Walking a minibinder across the surface of TrkA, one variant at a time

Target, the potassium transporter TrkA from Actinomycetes (possibly one domain of it): MDITRTTVPGVGVVHHFLTRGGQRFGVLLDQAGLRSLLLYGPDDPDVPVDRIALEHDEADQIAEVLHSAPIADRLASLERRLAELHGGSA
Starting binder, an 88-residue minibinder: SKEKVKELVDIFLDFLSQYEELKDLKKEFKEYVKKNSPKKIISYFRIFLLNTKDINEEQAKNNPLYKVLLKEKEKAKELKEKIKKILS

Structure prediction before any mutation:
């Protein structure tokens, strides 16, 4: 997947995503940390046509749905790695 | 077009020049225009219009541009209408 990052003066940072299937979308992180999805039309791949504003908790909910490993599994993995670093194998 | 881009840039720089609190943004935007293609500059203004359509206080908390847009509602409306007209 192709990911580009652009600073947008006075607004925030946009990550532009191009999937291997050729679909485009963007994520805008404004200076307050609020996240929005940017939707692109067929006419110009670099110019968004719409925006979906997300509250902080809505963005976190979407991120959790998209994540392939639930947070509980990630925590269990970190606990095992920390035990390995302290020589606490077995 | 290059002509639309120049007009957009001139209008936005004129707006930024009216407010002392926006002087750092003005400098940053001038550098952005130097570094980026006409299409990127048009994309900037589309993002600006989309992200400022319904500004809330959280977006404005630490953002000098958004604070000015909320404080100067009539001038902000005029700016956005000029940008929309050129982009149309």
């Amino acid at each position: 997947m192709d990911i580009t990052r652009t600073t947008v003066p006075g607004v925030g940072v946009v990550h532009h995503f191009l999937t291997r299937g050729g679909q485009r979308f963007g994520v805008l992180l404004d200076q307050a940390g609020l996240r929005s999805l940017l939707l692109y039309g067929p006419d110009d791949p670099d110019v968004p046509v719409d925006r979906i504003a997300l509250e902080h908790d809505e963005a976190d909910q979407i991120a959790e749905v998209l994540h392939s490993a639930p947070i509980a599994d990630r925590l269990a993995s970190l606990e095992r790695r920390l035990a390995e670093l302290h020589g606490g194998s077995a | 077009s290059k002509e639309k881009v120049k007009e957009l840039v001139d209008i936005f720089l004129d707006f930024l020049s009216q407010y002392e609190e926006l002087k750092d943004l003005k400098k940053e935007f001038k550098e952005y225009v130097k570094k980026n293609s006409p299409k990127k500059i048009i994309s900037y203004f589309r993002i600006f219009l989309l992200n400022t359509k319904d500004i809330n206080e959280e977006q404005a908390k630490n953002n000098p541009l958004y604070k000015v847009l909320l404080k100067e509602k009539e001038k902000a409306k005029e700016l956005k209408e000029k940008i929309k007209k050129i982009l149309s």

The structures and the binding outcomes described here are all computed, not measured in any experiment. Each variant is compared with the incumbent, the best design so far, which at first is the starting binder.

The binding site on the target combines strand residues (T6, T7, V8, V11, V14, L28, D30, L34, L38, V49, D50, R51, A53) with loop residues (P9, G10, Q31, A32, D44, D46, V47, P48). It is largely apolar, with charged residues around it: acidic D30, D44, D46 and D50, and basic R51. The binder meets it mostly through helix 3, where Y44, I47 and L50 lie against V8, P9, P48 and V49. Helix 2 adds L25, E28 and Y32 near P9, and the loop residue N63 hydrogen-bonds to Q31 and the backbone of G10.

The first variant is K39→F/L65→D. On the binder, K39 in helix 3 lightly touches the target's D44 and V47, while L65 in helix 5 rests against G10. The variant ranks far lower than the incumbent, which stays. The model no longer settles on a clear placement for either new side chain. An acidic group probably suits L65's apolar contact poorly, but the pair doesn't show which replacement does the damage.

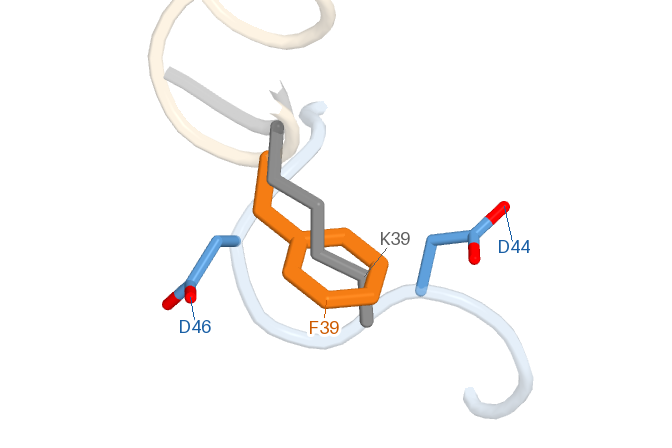
Binder replacement K39→F near target residues D44 and D46, with the old side chain in gray, the new one in orange and the target in blue. Dashes in these pictures mark polar contacts in a single prediction; the discussion ignores those that don't recur across predictions.

Next comes E58→D/Y66→F. E58, in helix 4, lies against the target's L34 and hydrogen-bonds to H56; Y66, in helix 5, grazes G10 and V11. The pair is predicted to be neutral, so the incumbent stays. D58 keeps only a faint contact with A32, and F66 still grazes G10. The shorter acid loses E58's contacts at no visible cost, which suggests they contribute little.

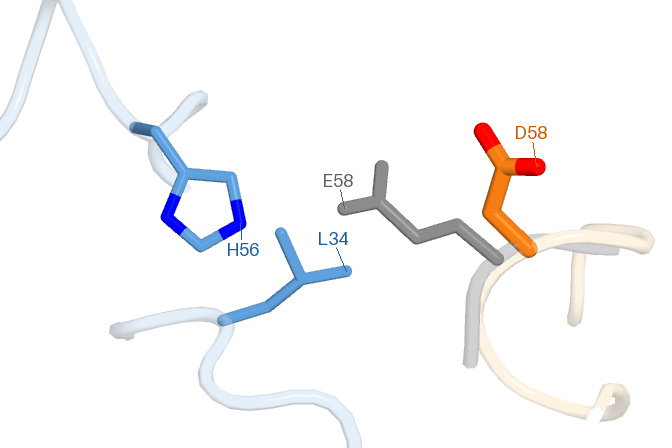
Binder replacement E58→D beside target residues L34 and H56.

The same two positions change again in E58→A/Y66→R. This variant is predicted to bind more weakly, and the incumbent stays. A58 has no steady contact with the target. R66 forms a salt bridge with D30, as opposite charges can, yet I47 loses its contact with V8 and N51 its hydrogen bond to R51. The new salt bridge apparently doesn't make up for the losses, though the two replacements can't be separated.

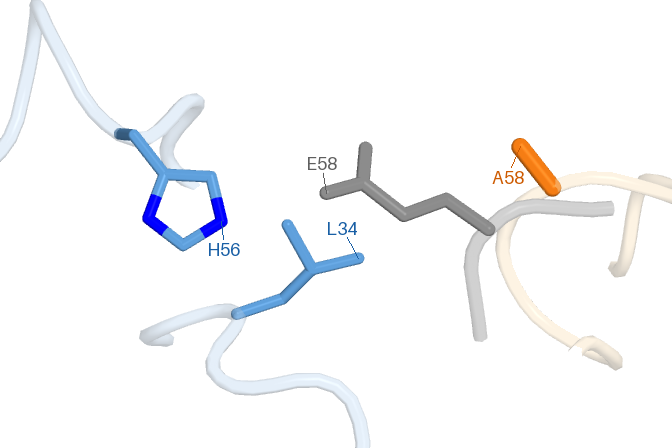
Binder replacement E58→A beside target residues L34 and H56.

Y32→L/Y44→L removes two tyrosines. Y32, in helix 2, sits against P9; Y44, in helix 3, covers V8 and P9 and hydrogen-bonds to the backbone of P9. Predicted affinity is far lower, and the incumbent stays. Neither leucine finds a reliable position in the model. Leucine is apolar but can't hydrogen-bond through its side chain, so the loss of Y44's bond may matter; the share owed to Y32 is unknown.

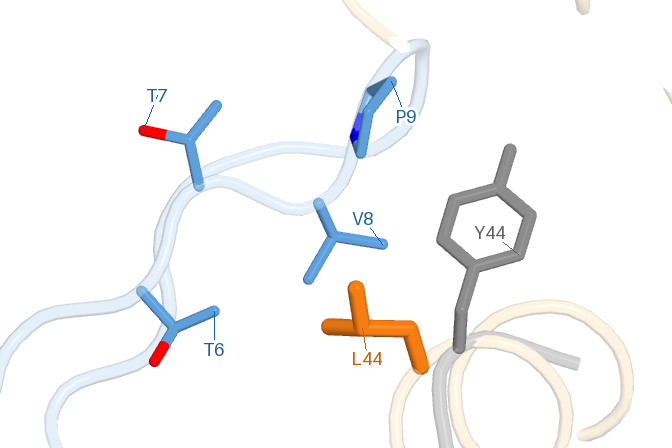
Binder replacement Y44→L near target residues T6, T7, V8 and P9.

In L50→N/E58→V, the first replacement falls in the middle of helix 3, where L50 contacts P48, V49, D50 and R51. The second again removes E58, with its contacts to L34 and H56. The modelled interaction gets much weaker, so the incumbent stays, and neither new side chain is placed with confidence. Polar asparagine is probably a poor substitute for leucine against P48 and V49, but V58 changes at the same time.

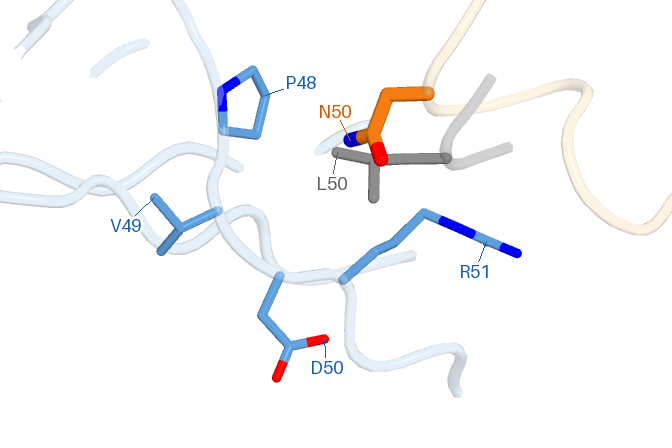
Binder replacement L50→N near target residues P48, V49, D50 and R51.

L50→K changes that helix 3 position alone, starting from the same leucine and the same four neighbors. It is predicted to be strongly deleterious, and the incumbent stays. The lysine has no dependable placement. Because nothing else changes, the loss belongs to position 50, where a charged side chain likely fits badly against the apolar surface.

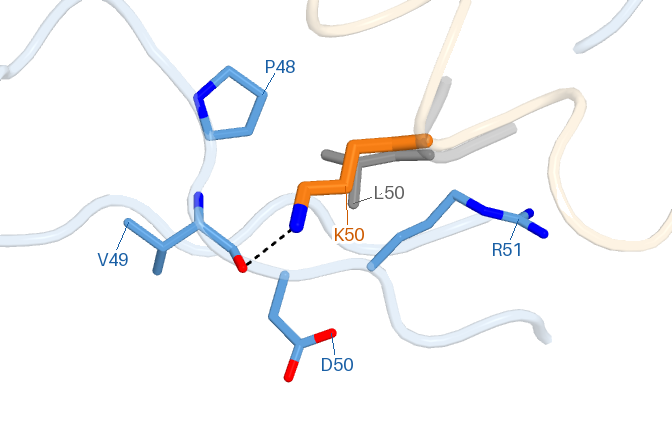
Binder replacement L50→K near target residues P48, V49, D50 and R51.

Q59→R/Y66→F returns to helices 4 and 5. Q59 lies against L34, and Y66 grazes G10 and V11. This variant is predicted to bind more tightly and becomes the incumbent. R59 keeps the contact with L34 and adds a salt bridge to D30, despite sitting near the like-charged R51. The binder's D54 also pairs with R51, while E58 lets go of L34. Since Y66→F came through an earlier neutral pair, the arginine's attraction to D30 is the likelier source of the gain, though it isn't isolated.

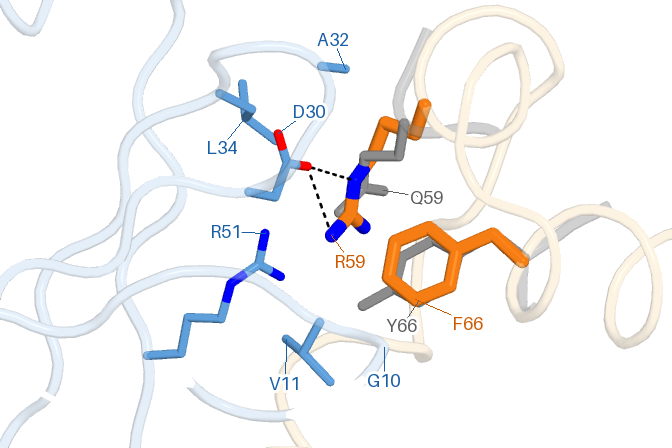
Binder replacements Q59→R and Y66→F near target residues G10, V11, D30, A32, L34 and R51.

Y44→N/R46→Q changes two helix 3 residues: Y44, with its contacts to V8 and P9 and its hydrogen bond to the P9 backbone, and R46, which lies along V47 and P48. The variant ranks lower, and the incumbent stays. N44 keeps V8 but loses P9, while Q46 holds both of its neighbors. F29 picks up a contact with P9, and K39 loses one with D46. The small, polar asparagine probably can't replace tyrosine's broad aromatic face, although Q46 may also contribute.

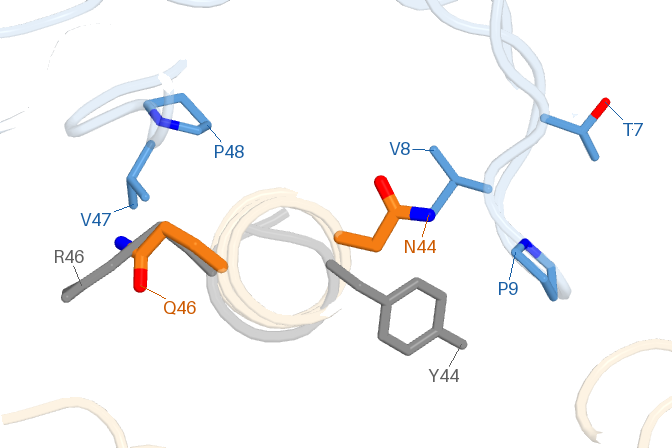
Binder replacements Y44→N and R46→Q near target residues T7, V8, P9, V47 and P48.

K53→P sits in the loop after helix 3, where K53 has no steady contact with the target. The replacement is predicted to be neutral, and the incumbent stays. P53 makes no steady contact either, which fits the lack of effect.

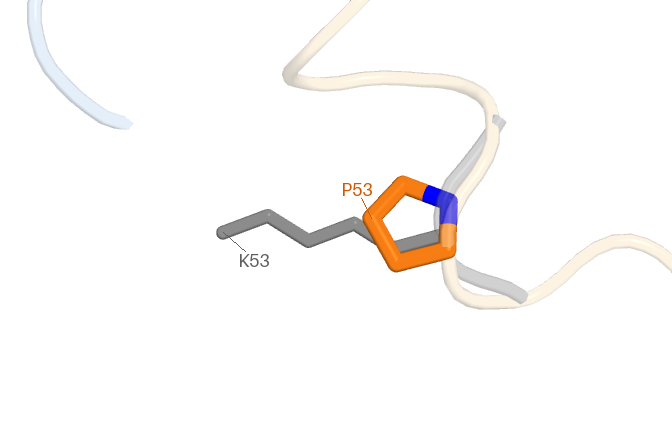
Binder replacement K53→P, with no target residue close enough to be drawn.

I47→W/R59→Q pairs a new side chain in helix 3 with a return to the original residue in helix 4. I47 nestles against V8, L38 and P48; R59 holds D30 and touches L34. Predicted affinity drops sharply, and the incumbent stays. Neither new side chain is placed reliably. Q59 belonged to the starting design, so the bulky tryptophan is the stronger suspect, perhaps because it is too large for isoleucine's space.

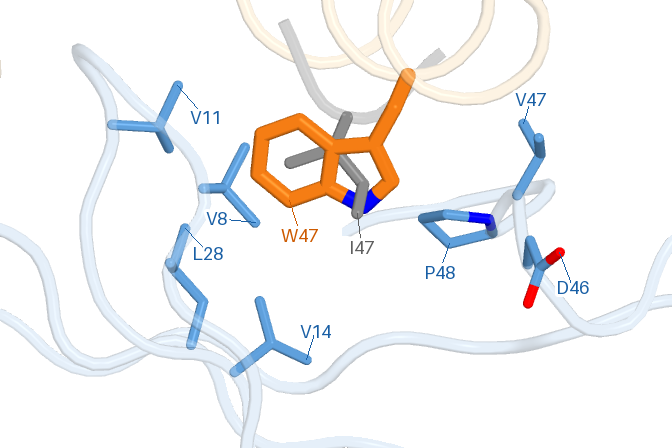
Binder replacement I47→W near target residues V8, V11, V14, L28, D46, V47 and P48.

N51→A is a single replacement in helix 3. N51 contacts V11, L28 and R51 and hydrogen-bonds to R51. The modelled interaction gets stronger, and this variant becomes the incumbent. Yet A51 only brushes the same three residues, and K39 loses its contact with D46, so the contacts alone don't explain the gain. One possibility is that a small apolar side chain avoids the cost of burying a polar group beside V11 and L28.

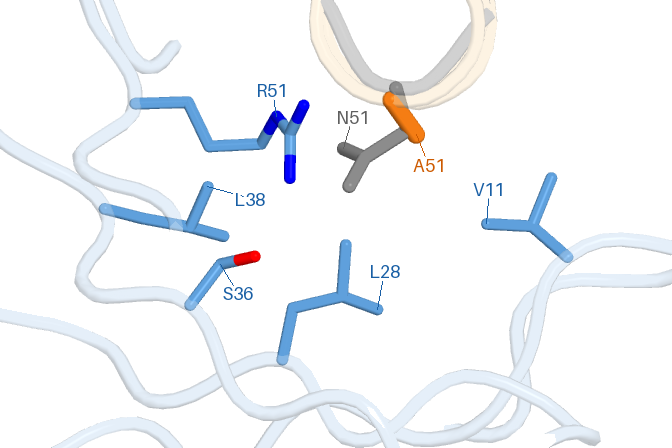
Binder replacement N51→A near target residues V11, L28, S36, L38 and R51.

K35→E/A51→Q puts a polar side chain back at position 51. K35, in helix 2, has no steady contact with the target, and A51 only brushes V11, L28 and R51. The variant is predicted to bind more weakly, and the incumbent stays. Q51 regains full contact with all three residues and a hydrogen bond to R51, while K39 touches D46 and N63 touches Q31. More contacts come with a worse result, in keeping with a cost for polarity here, but the charge reversal at K35 could also play a part.

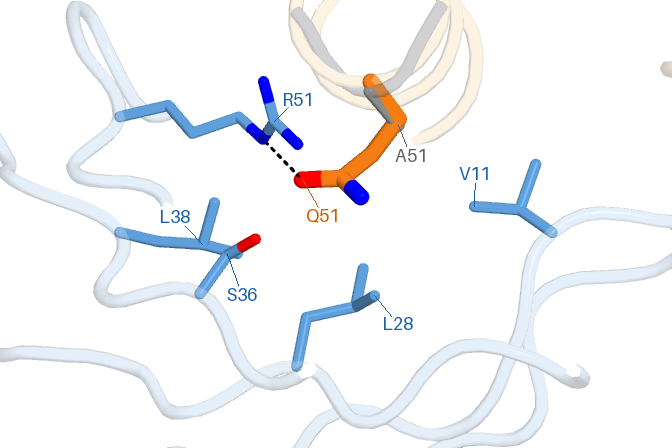
Binder replacement A51→Q near target residues V11, L28, S36, L38 and R51.

N62→Q/F66→H changes a loop residue that grazes Q31 and a helix 5 residue that grazes G10, V11 and D30. The variant ranks far lower, and the incumbent stays. Q62 still grazes Q31, and H66 keeps only G10. K39 gains a salt bridge with D46, while I47 loses V8. Histidine is more polar than phenylalanine and may suit V11 less well, but these small shifts don't account for so large a drop.

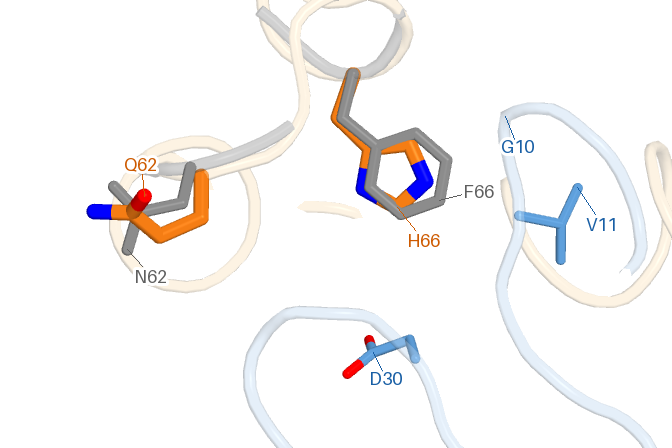
Binder replacements N62→Q and F66→H near target residues G10, V11 and D30.

A51→Q/N63→A combines the earlier glutamine with a change in the loop, where N63 hydrogen-bonds to Q31 and the backbone of G10. Predicted affinity is far lower, and the incumbent stays. Q51 now hydrogen-bonds to D30 and S36, and F66 moves onto D30, but A63 merely grazes Q31. Alanine's side chain can't hydrogen-bond, so the loss of N63's bonds is a plausible cause, shared to an unknown extent with Q51.

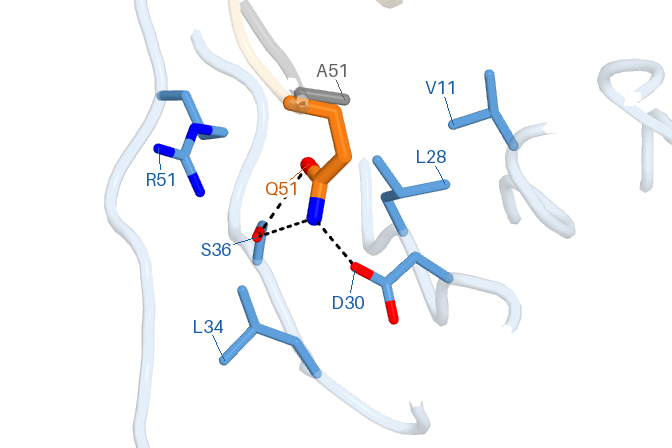
Binder replacement A51→Q near target residues V11, L28, D30, L34, S36 and R51.

I11→V trims a helix 1 side chain that has no steady contact with the target. It is predicted to be neutral, and the incumbent stays. V11 on the binder also touches nothing on the target. Elsewhere K39 gains D46 and I47 loses V8, shifts that leave the prediction essentially unmoved.

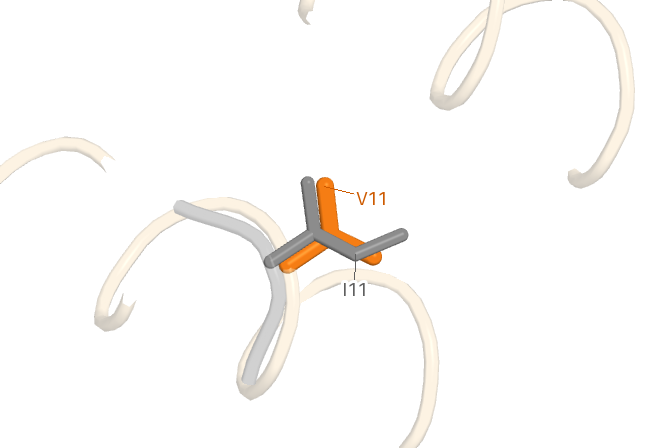
Binder replacement I11→V, with no target residue close enough to be drawn.

N63→Q/F66→H places a longer amide in the loop alongside histidine in helix 5. N63 again starts with its bonds to Q31 and the G10 backbone, and F66 with its light touches on G10, V11 and D30. The variant is predicted to bind more weakly, and the incumbent stays. Q63 hydrogen-bonds to D30 and lies against D30, Q31 and A32, but the bond to G10 is gone. R59 swaps D30 for the target's E55, and D54 loses R51. The longer side chain may disturb the charge pairing around D30, though H66 could contribute.

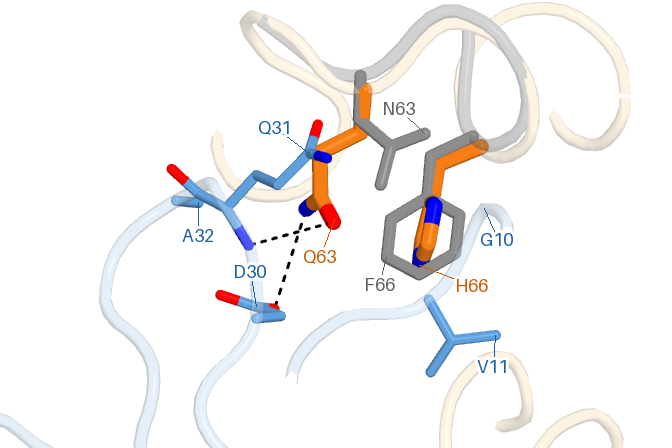
Binder replacements N63→Q and F66→H near target residues G10, V11, D30, Q31 and A32.

E7→Q removes a negative charge from helix 1, at a residue with no steady contact with the target. Predicted binding is essentially unchanged, and the incumbent stays. Q7 makes no contact either; I47 loses V8, again without visible consequence.

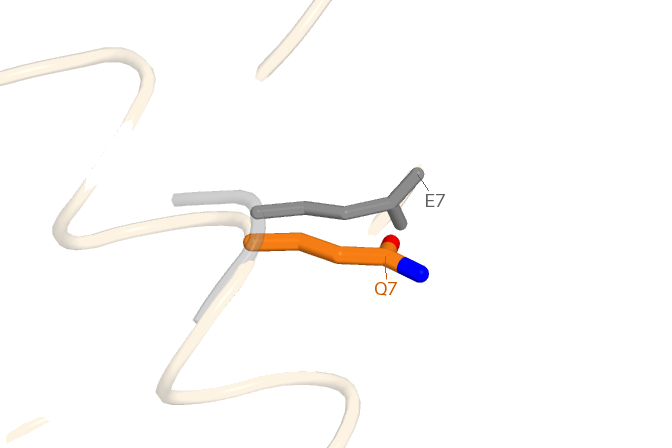
Binder replacement E7→Q, with no target residue close enough to be drawn.

R46→M/K53→P changes helix 3 and the loop after it. R46 lies along V47 and P48, while K53 touches nothing on the target. The variant is predicted to bind more tightly than the incumbent and takes its place. M46 keeps both neighbors, and P53 remains free of contact. K39 also regains D46, N63 touches Q31, and F66 settles against V11. K53→P was neutral alone in an earlier background, so M46 is the likelier source of the gain, perhaps because an apolar side chain suits V47 and P48 better than a charged one.

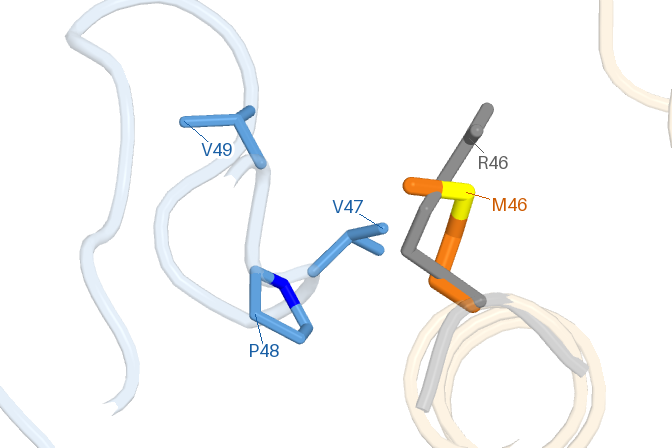
Binder replacement R46→M near target residues V47, P48 and V49.

This last variant is the best design overall, with a large predicted improvement over the starting binder and a confidently modelled interface. It carries R46→M, N51→A, K53→P, Q59→R and Y66→F.

Best design: SKEKVKELVDIFLDFLSQYEELKDLKKEFKEYVKKNSPKKIISYFMIFLLATPDINEERAKNNPLFKVLLKEKEKAKELKEKIKKILS

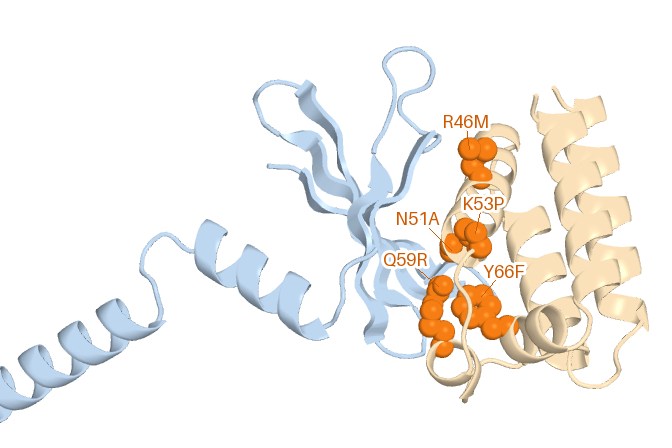
The whole complex, with the target in pale blue, the binder in pale orange and the side chains that differ from the starting binder as orange spheres.

What does this target want from a binder? The predictions favor an apolar helix 3 against V8, P48 and V49. L50 is the clearest case: lysine alone is strongly deleterious there, and asparagine fares no better in a pair. I47 probably needs to stay modest in size, and position 46 seems to prefer an apolar side chain along V47 and P48. At position 44, keep the tyrosine, which combines an aromatic face with a hydrogen bond to P9; both variants that lose it rank lower, though each also changes another residue. Position 51 favors small and apolar: alanine improves on asparagine by itself, and glutamine appears only in weaker variants.

Around this core, the predictions favor a positive charge at position 59 to meet D30, but not simply anywhere nearby, since R66 reaches D30 in a weaker variant. Asparagine at 63, bonded to G10 and Q31, looks worth keeping, as does phenylalanine rather than histidine at 66, although the evidence for both comes from paired changes. Avoid polar or charged side chains against the apolar center, and don't judge a design by its number of contacts: N51→A makes fewer and is still predicted to bind more tightly.